Replacements in a nanobody against a Pseudonocardiaceae DUF3558 domain-containing protein

The surface this nanobody covers is made of several beta strands, a short helix and the loops around them. It mixes hydrophobic side chains with polar and acidic ones, and belongs to a DUF3558 domain-containing protein from Pseudonocardiaceae. All structures and effects described here come from computation rather than from experiment.

Target sequence: MMRRTTLPVLAAAAAILIAGCSEKSPGRPSSVATADSGTTRTPGTTGSSSAKGDLNPERYADKPCELLKPAQLSGLGSFKAPESDKGVLGPSCTWYAQKVLEGTTYEVTVVTDGTRFPDMVSNTKDEPVFREAEVAGYRAVSSDGTDGKGNCGTSVEVTGAGGWFLLQASVENKKSPDYTDTCATTEKVAALVVQNLKG

Starting nanobody (VHH, 121 residues): QVQLVESGGGLVQAGDSLRLSCAASGLTSKLYVMGWFRQAPGREREFVASITSNGETTYGTDSVKGRFAISRDNAKNTMYLQMNSLKPEDTAVYYCAARSLLRMGDEYNYWGQGTQVTVSS

Predicted complex (target, then binder):
């Protein structure tokens, strides 16, 4: 599709960095929420119950490229330098495949625009590809507006208040193992993001 | 279910203005980018303009950018294309489209039926 935008690139001068304000969230509340579910039900008996415990993706809003680690990325493919951006839904990081026509490109978005996970679900449930999933013990939805071949997004609910992050993948190479069911790939990589949010 | 319905097309003279509307249903969140495309007979469908839910706009060519203005009213779930200084070259079927922010890329997956714009000299 046609993208005929000219960007007036302005050289931005030196920035004043305010480093000290971002460390006020030590992340201790997310591990406490798990105990709440243990009072009313026995773990493992329901089989489909997600793990309970709020995670805090917003502590990565100024550093979304830390949501996937270099060792994890090397197991997923070869990538260009990560690119962070402020997207419509919130801060994001994109790892473009080194060769975009061959490899899989990933993007993670920390959702900060106020959209809640239940609202996202209600707006995507009728998409041609829509499936509920469990990602590392958390409720998730994978969806795509076409056929899930070469493109999918997995949204993972990580707080009791409907906070979530989005993991997307795109691959143009139809011979890639990620092509036929890209939602399986986005679900797998979203689990790595959850792992990093825990620890 | 997402549905997009265009209106406001018609026959006008060169130099006239038209305002196209796209009424959306099933779009109840800020999860979609909306856009306008057009297709003249015998030509490929061409991107005209897009707008995000927070108002960021993109235009397809410089001649469109100077004459057309896209806007969006989220409370009415409606997108508009104000077309000024119309030229015979603007004659086409104009399509409303939407794409999800939950998907990488710029491929649009929801389309309206189109509305005809004809600009006579």
């Amino acid at each position: 599709m046609m993208r005929r935008t000219t960007l007036p690139v302005l050289a931005a001068a030196a920035a004043i960095l305010i480093a000290g304000c971002s460390e006020k969230s030590p992340g201790r509340p997310s591990s406490v929420a798990t105990a709440d579910s243990g009072t009313t039900r026995t773990p493992g008996t329901t089989g489909s119950s997600s793990a309970k415990g709020d995670l805090n993706p917003e502590r990565y809003a100024d550093k979304p490229c830390e949501l996937l680690k270099p060792a994890q990325l090397s197991g997923l493919g070869s990538f260009k330098a990560p690119e962070s951006d402020k997207g419509v839904l919130g801060p994001s990081c994109t790892w473009y495949a080194q060769k975009v026509l061959e490899g899989t490109t990933y993007e993670v978005t920390v959702v900060t625009d106020g959209t809640r996970f239940p609202d996202m679900v209600s707006n995507t449930k009728d998409e041609p590809v829509f499936r509920e999933a469990e990602v590392a013990g958390y409720r998730a939805v994978s969806s795509d507006g076409t056929d899930g071949k070469g493109n999918c997004g997995t949204s993972v609910e990580v707080t009791g208040a409907g906070g979530w992050f989005l993991l997307q993948a795109s691959v143009e190479n139809k011979k890639s193992p990620d092509y036929t069911d890209t939602c399986a790939t986005t679900e797998k990589v979203a689990a790595l993001v959850v792992q990093n949010l825990k620890g | 279910q997402v549905q997009l319905v265009e209106s406001g097309g018609g026959l006008v003279q060169a130099g006239d203005s038209l305002r196209l509307s796209c009424a959306a249903s099933g779009l109840t969140s800020k999860l979609y980018v909306m856009g306008w495309f057009r297709q003249a007979p015998g030509r490929e469908r061409e991107f005209v303009a897009s707008i995000t839910s927070n108002g960021e706009t993109t235009y397809g060519t410089d001649s469109v950018k100077g004459r057309f203005a896209i806007s969006r009213d989220n409370a009415k779930n409606t997108m508009y294309l104000q077309m000024n200084s119309l030229k015979p070259e603007d004659t086409a079927v104009y399509y409303c489209a939407a794409r999800s922010l939950l998907r990488m890329g710029d491929e649009y997956n929801y389309w309206g039926q189109g509305t005809q714009v004809t600009v006579s000299s």

Numbering runs sequentially along each chain, with no antibody scheme. At the start, the binder's CDR1 lies against the target helix around Asn123, CDR2 reaches the target loop at Val88, and CDR3 stretches across the strands. Each variant is built from the best design so far, called the reference, and compared with it.

In silico, L101A should lower affinity for the target. The binder's Leu101, in CDR3, rests against target Val88 and Leu89, and its backbone hydrogen bonds to target Gln168. Alanine keeps the hydrophobic contacts but loses that bond. The binder also moves, and its Thr28 gives up a backbone hydrogen bond to target Asn123. Leucine's bulk probably helps position the loop, so it stays.

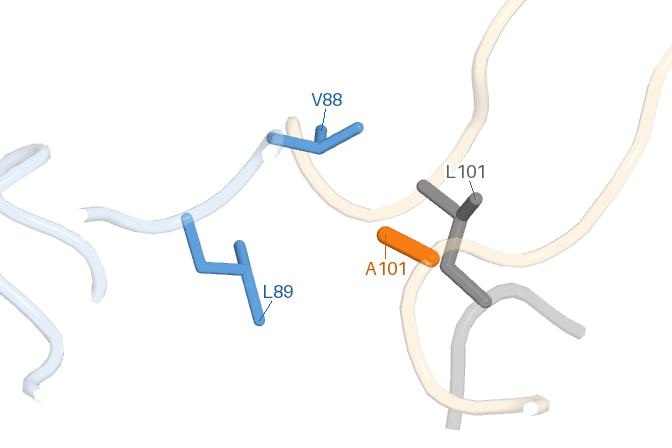
L101A beside target Val88 and Leu89, with the old side chain gray, the new one orange and target residues blue, as in all the close-ups. Throughout, dashed lines are the polar contacts of just the one model drawn; the text goes by what most predictions agree on, which may be fewer bonds.

Looked at S100Y/Y110N today. Predicted call: greatly reduces binding. Both CDR3 residues only graze target Glu127 in the reference, and the variant cannot be placed on the target reliably. Adding a ring at one position and removing one at the other may disturb the loop's shape, but neither replacement can be blamed individually. Both are dropped.

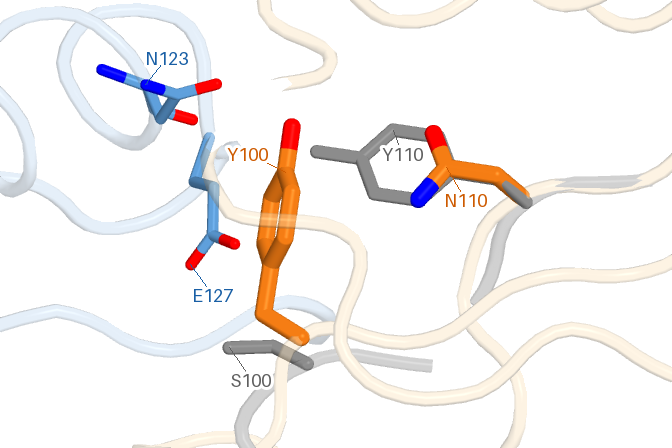
S100Y/Y110N overlaid on the reference pose, with target Asn123 and Glu127.

The binder is changed by N54V in CDR2. What is expected to follow for binding is severe impairment. Asn54 just brushes target Val88, so a hydrophobic neighbor might seem suitable, yet no dependable complex emerges with valine. That faint contact does not explain the loss. Asparagine often supports tight turns that beta-branched valine fits poorly, which could apply here. Asn54 is retained.

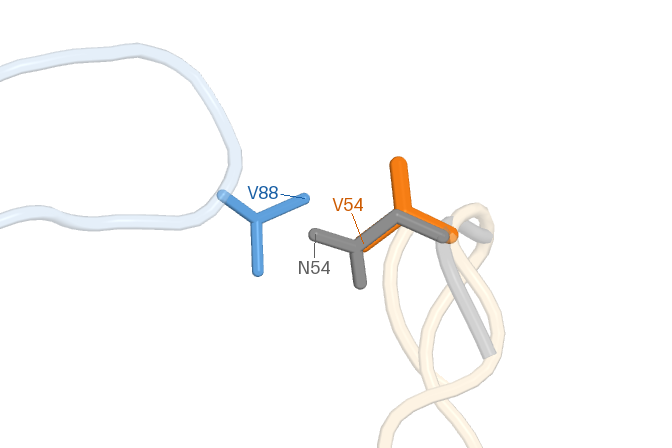
N54V overlaid on the reference pose, next to target Val88.

In silico, R103N should lower affinity sharply. The binder's Arg103, in CDR3, forms a salt bridge with target Asp144, hydrogen bonds to Thr146 and lies against Asn151. With asparagine, the binding mode becomes uncertain. A short, neutral amide presumably cannot match arginine's reach or complement the aspartate's charge, and the reference stands.

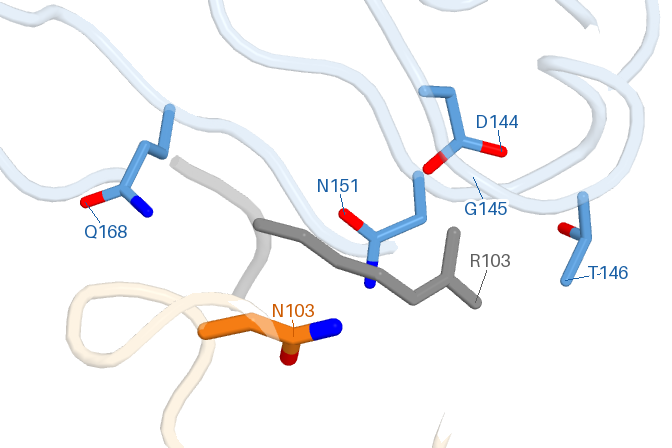
R103N overlaid on the reference pose, among target Asp144, Thr146, Asn151 and Gln168.

Next up is R103H. Predicted call: much weaker binding. Histidine can donate a hydrogen bond, but it is shorter than arginine and mostly uncharged at neutral pH. Again the model finds no convincing placement, which suggests that polarity alone is not enough beside target Asp144 and Thr146. Arginine stays.

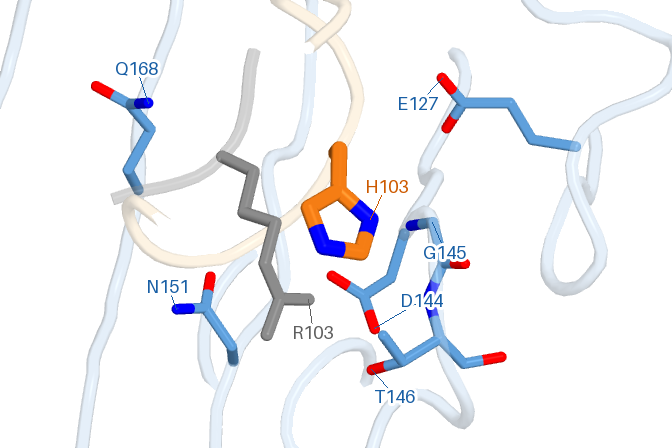
R103H overlaid on the reference pose, with target Glu127, Asp144, Thr146 and Asn151.

The binder is changed by G26K in CDR1. The predicted consequence is a large loss of binding. Gly26 makes only glancing contact with target Asn123, and the lysine variant has no trustworthy pose from which to read contacts. Glycine permits backbone angles that other residues resist, so lysine may distort the entry to CDR1. It is not carried forward.

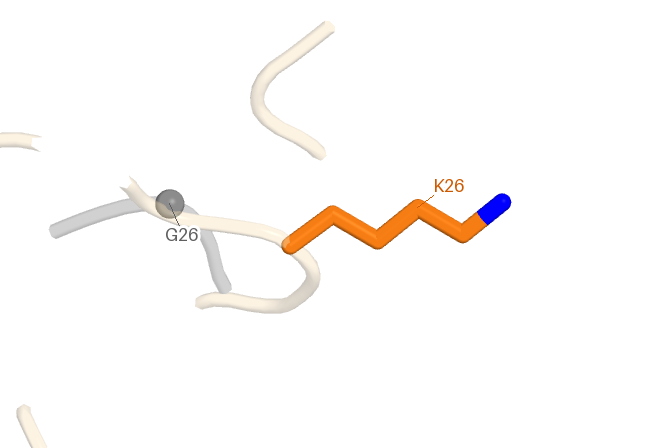
G26K overlaid on the reference pose, with no target residue near enough to draw.

In silico, D106K should leave affinity about where it is. Neither aspartate nor lysine at this CDR3 position holds a consistent contact with the target, although the binder sits somewhat differently. The charge reversal is probably tolerated because the side chain has no partner across the interface. With nothing gained, the reference keeps Asp106.

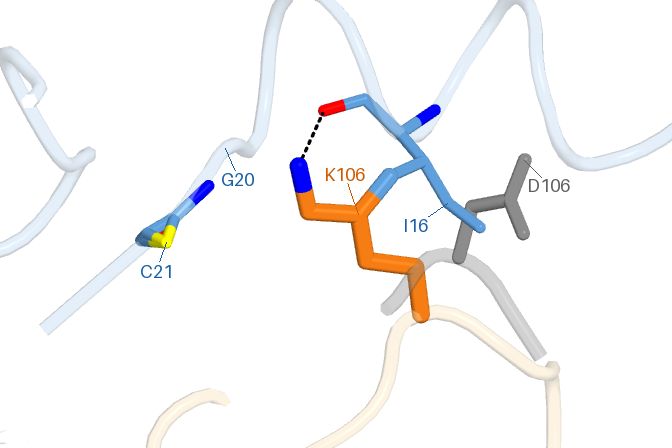
D106K with the earlier binder overlaid on the new pose, showing target Ile16, Gly20 and Cys21.

Looked at E56Q/R103G today. Predicted call: strongly reduces binding. The binder's Glu56, in CDR2, has no lasting target contact, while glycine at 103 removes the side chain that engages target Asp144, Thr146 and Asn151. The resulting complex is too uncertain to interpret. The earlier Arg103 variants make R103G the likelier cause, but E56Q is never tested alone. Neither is kept.

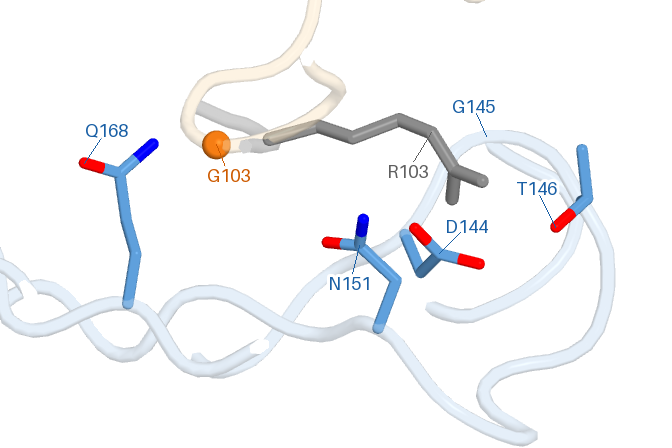
The R103G replacement overlaid on the reference pose, with target Asp144, Thr146 and Asn151.

The binder is changed by Y59W in CDR2. What follows for binding, by prediction, is enhancement. Neither ring makes a persistent contact with the target. The binder does settle into a different position, and its Thr28 now nestles against target Asn123. The larger ring may act indirectly through packing within the nanobody, though the contacts do not establish how. This variant becomes the reference.

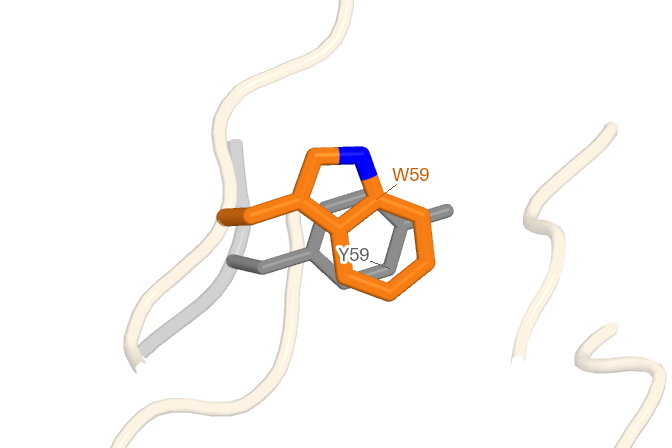
Y59W, with no target residue close enough to be shown.

In silico, N54E should weaken binding. Glutamate skims target Val88 just as the binder's asparagine does, while the nanobody as a whole is displaced. The contacts offer no clear cause. Since both a hydrophobic and an acidic replacement fare worse, asparagine may matter mainly for the shape of CDR2. The reference remains the Y59W design.

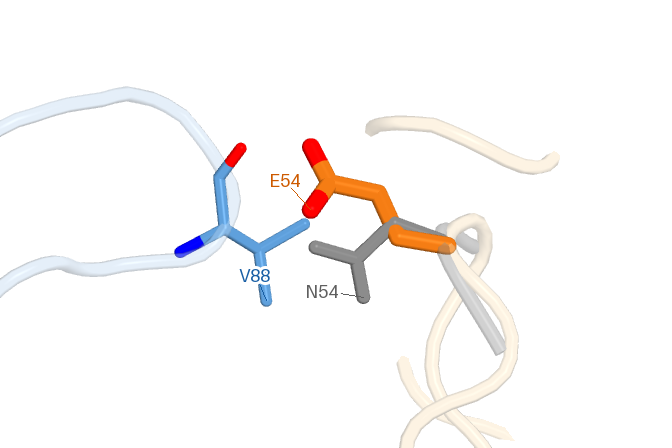
N54E beside target Val88, with the earlier binder overlaid on the new pose.

Now for L27Q/N109K. Predicted call: far poorer binding. In the reference, Leu27 of CDR1 lightly meets target Asn123, and Asn109 of CDR3 hydrogen bonds to the backbone of target Gly145. The variant yields no credible binding mode. Glutamine might loosen the hydrophobic support of CDR1, or lysine might fit badly against the target loop, and this pair cannot separate the two possibilities. Both are discarded.

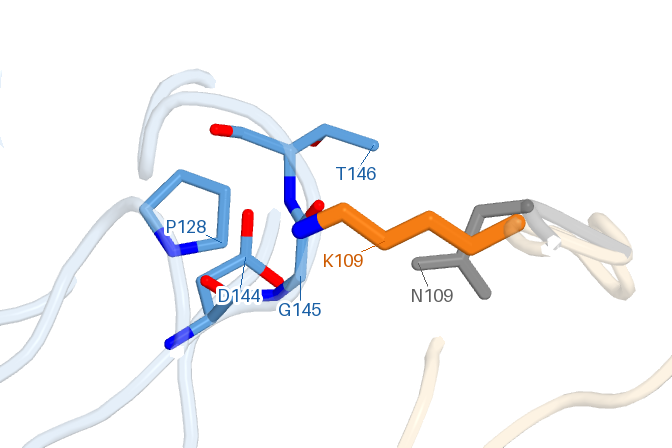
The N109K replacement overlaid on the reference pose, near target Pro128, Asp144, Gly145 and Thr146.

The binder is changed by L101Y. The expected result for binding is heavy impairment. Where leucine fits against target Val88 and Leu89 and bonds through its backbone to Gln168, tyrosine leaves the placement of the binder in doubt. Its long, rigid ring and hydroxyl may be hard to accommodate. Taken with alanine, this suggests that the site is selective for size and shape. Leu101 remains.

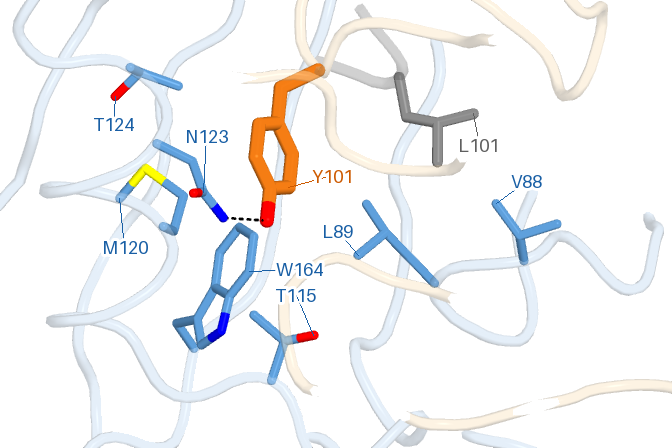
L101Y with target Val88, Leu89, Thr115, Met120 and Trp164 among its neighbors.

In silico, S29P/K30G in CDR1 should raise affinity for the target. Ser29 has no regular target contact in the current reference, and proline has none either. Lys30 grazes target Asp113, Gly114 and Thr115, whereas glycine grazes Val88, Leu89, Asp113 and Thr115. The clearer changes come elsewhere as the binder repositions. Its Leu31 gains contact with target Thr115 and Trp164, and its Tyr32 trades a hydrogen bond to target Glu127 for one to Asn123. Its Asn109 loses the bond to target Gly145. Proline followed by glycine favors a turn, which may present Leu31 better, but the credit belongs to the pair. Both join Y59W in the new reference.

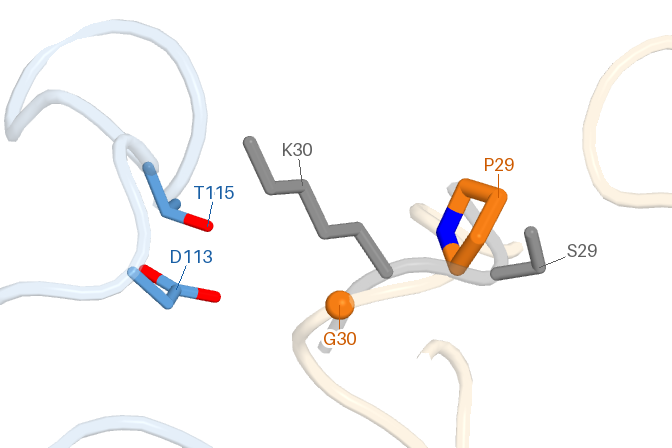
S29P/K30G near target Asp113 and Thr115, with the earlier binder overlaid on the new pose.

Looked at L101K today. Predicted call: reduces binding by a wide margin. Lysine still lies along target Val88 and Leu89 and even adds a salt bridge to Asp113. However, the binder moves and the backbone hydrogen bond to target Gln168 disappears, as it does with alanine. The new ion pair apparently cannot make up for that, or for bringing a charge into a hydrophobic patch. The reference keeps leucine.

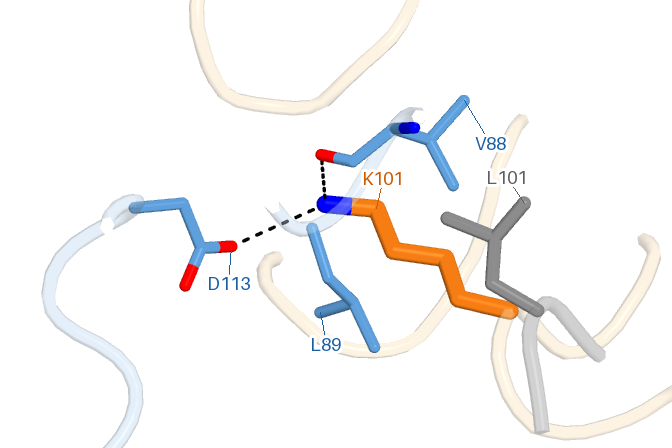
L101K with target Val88, Leu89 and Asp113.

The binder is changed by S100T in CDR3. What follows for predicted binding is no net effect. Serine's marginal contact with target Glu127 goes away, and as the binder adjusts, its Thr28 and Tyr32 lose their close packing against target Asn123. Those changes do not show up in the overall outcome. A second small hydroxyl side chain seems acceptable here, but it offers no advantage and is not adopted.

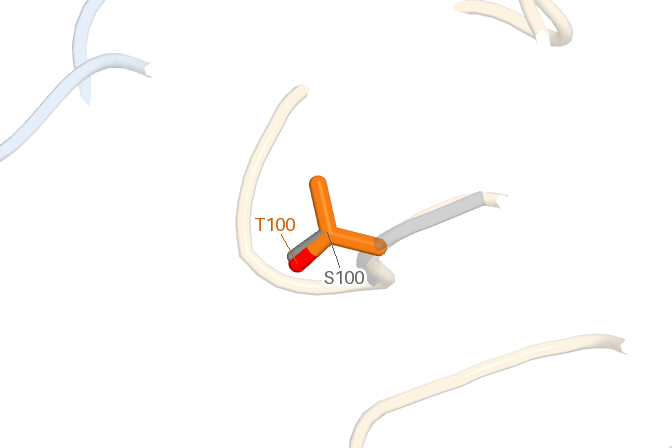
S100T with the earlier binder overlaid on the new pose and no target residue within drawing range.

In silico, N109L should strengthen binding. By this stage the binder's Asn109 has lost its hydrogen bond and only brushes target Thr146. Leucine lies snugly against target Gly145 and Thr146, and the neighboring binder residue Tyr110 gains a hydrogen bond to target Glu127. A glycine backbone and a threonine methyl group offer surface that a nonpolar side chain can cover, which probably suits this spot better than an amide with no bond to the target. The replacement is kept.

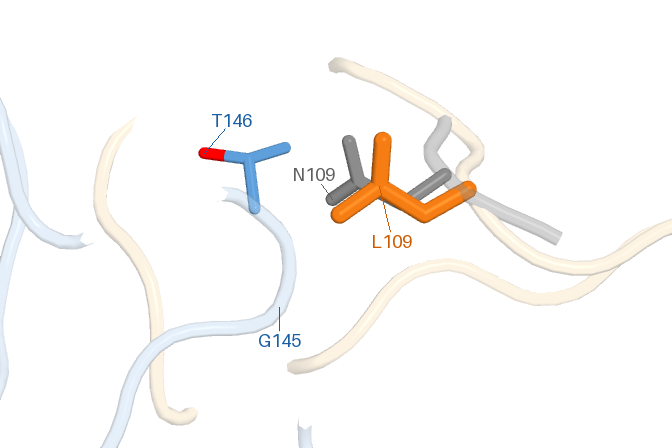
N109L beside target Gly145 and Thr146.

The best design overall is therefore S29P/K30G/Y59W/N109L. It is predicted to bind far better than the starting nanobody, and its interface is modelled with confidence.

Final sequence: QVQLVESGGGLVQAGDSLRLSCAASGLTPGLYVMGWFRQAPGREREFVASITSNGETTWGTDSVKGRFAISRDNAKNTMYLQMNSLKPEDTAVYYCAARSLLRMGDEYLYWGQGTQVTVSS

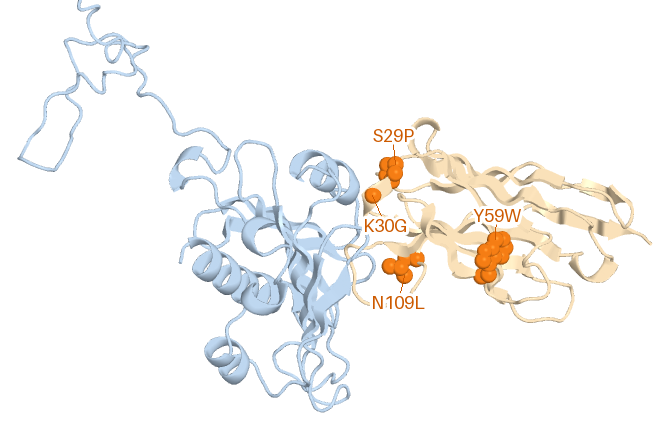
The whole final complex, with the target pale blue, the binder pale orange and the side chains that differ from the start shown as orange spheres.

For this target, the predictions favor an intact CDR3 core. Position 101 suits leucine, which meets target Val88 and Leu89 while its backbone bonds to Gln168. Position 103 suits arginine, with the length and charge to engage target Asp144 and Thr146. The binder's Leu102 covers target Met120, Trp164 and Leu166, and its Met104 lies across the strands at target Thr105, Glu107 and Gln168 to Ser170. Both hydrophobic residues look central, although neither is varied here.

Around that core, the models favor hydrogen bonding from the binder's Thr28 and Tyr32 to target Asn123, with binder Leu31 tucked against target Thr115, Met120 and Trp164. They also prefer the Pro29 and Gly30 pair, tryptophan at 59 and, in that setting, leucine at 109. At the edges, the binder's Gln1 bonds through its backbone to target Asp126, its Tyr110 bonds to Glu127, and its Thr52 rests against Val88.

The predictions argue against a tiny, aromatic or positively charged side chain at 101, and against shorter, neutral substitutes for Arg103. They also discourage treating Gly26 and Asn54 as free positions, because a residue that hardly meets the target may still shape the loop that does.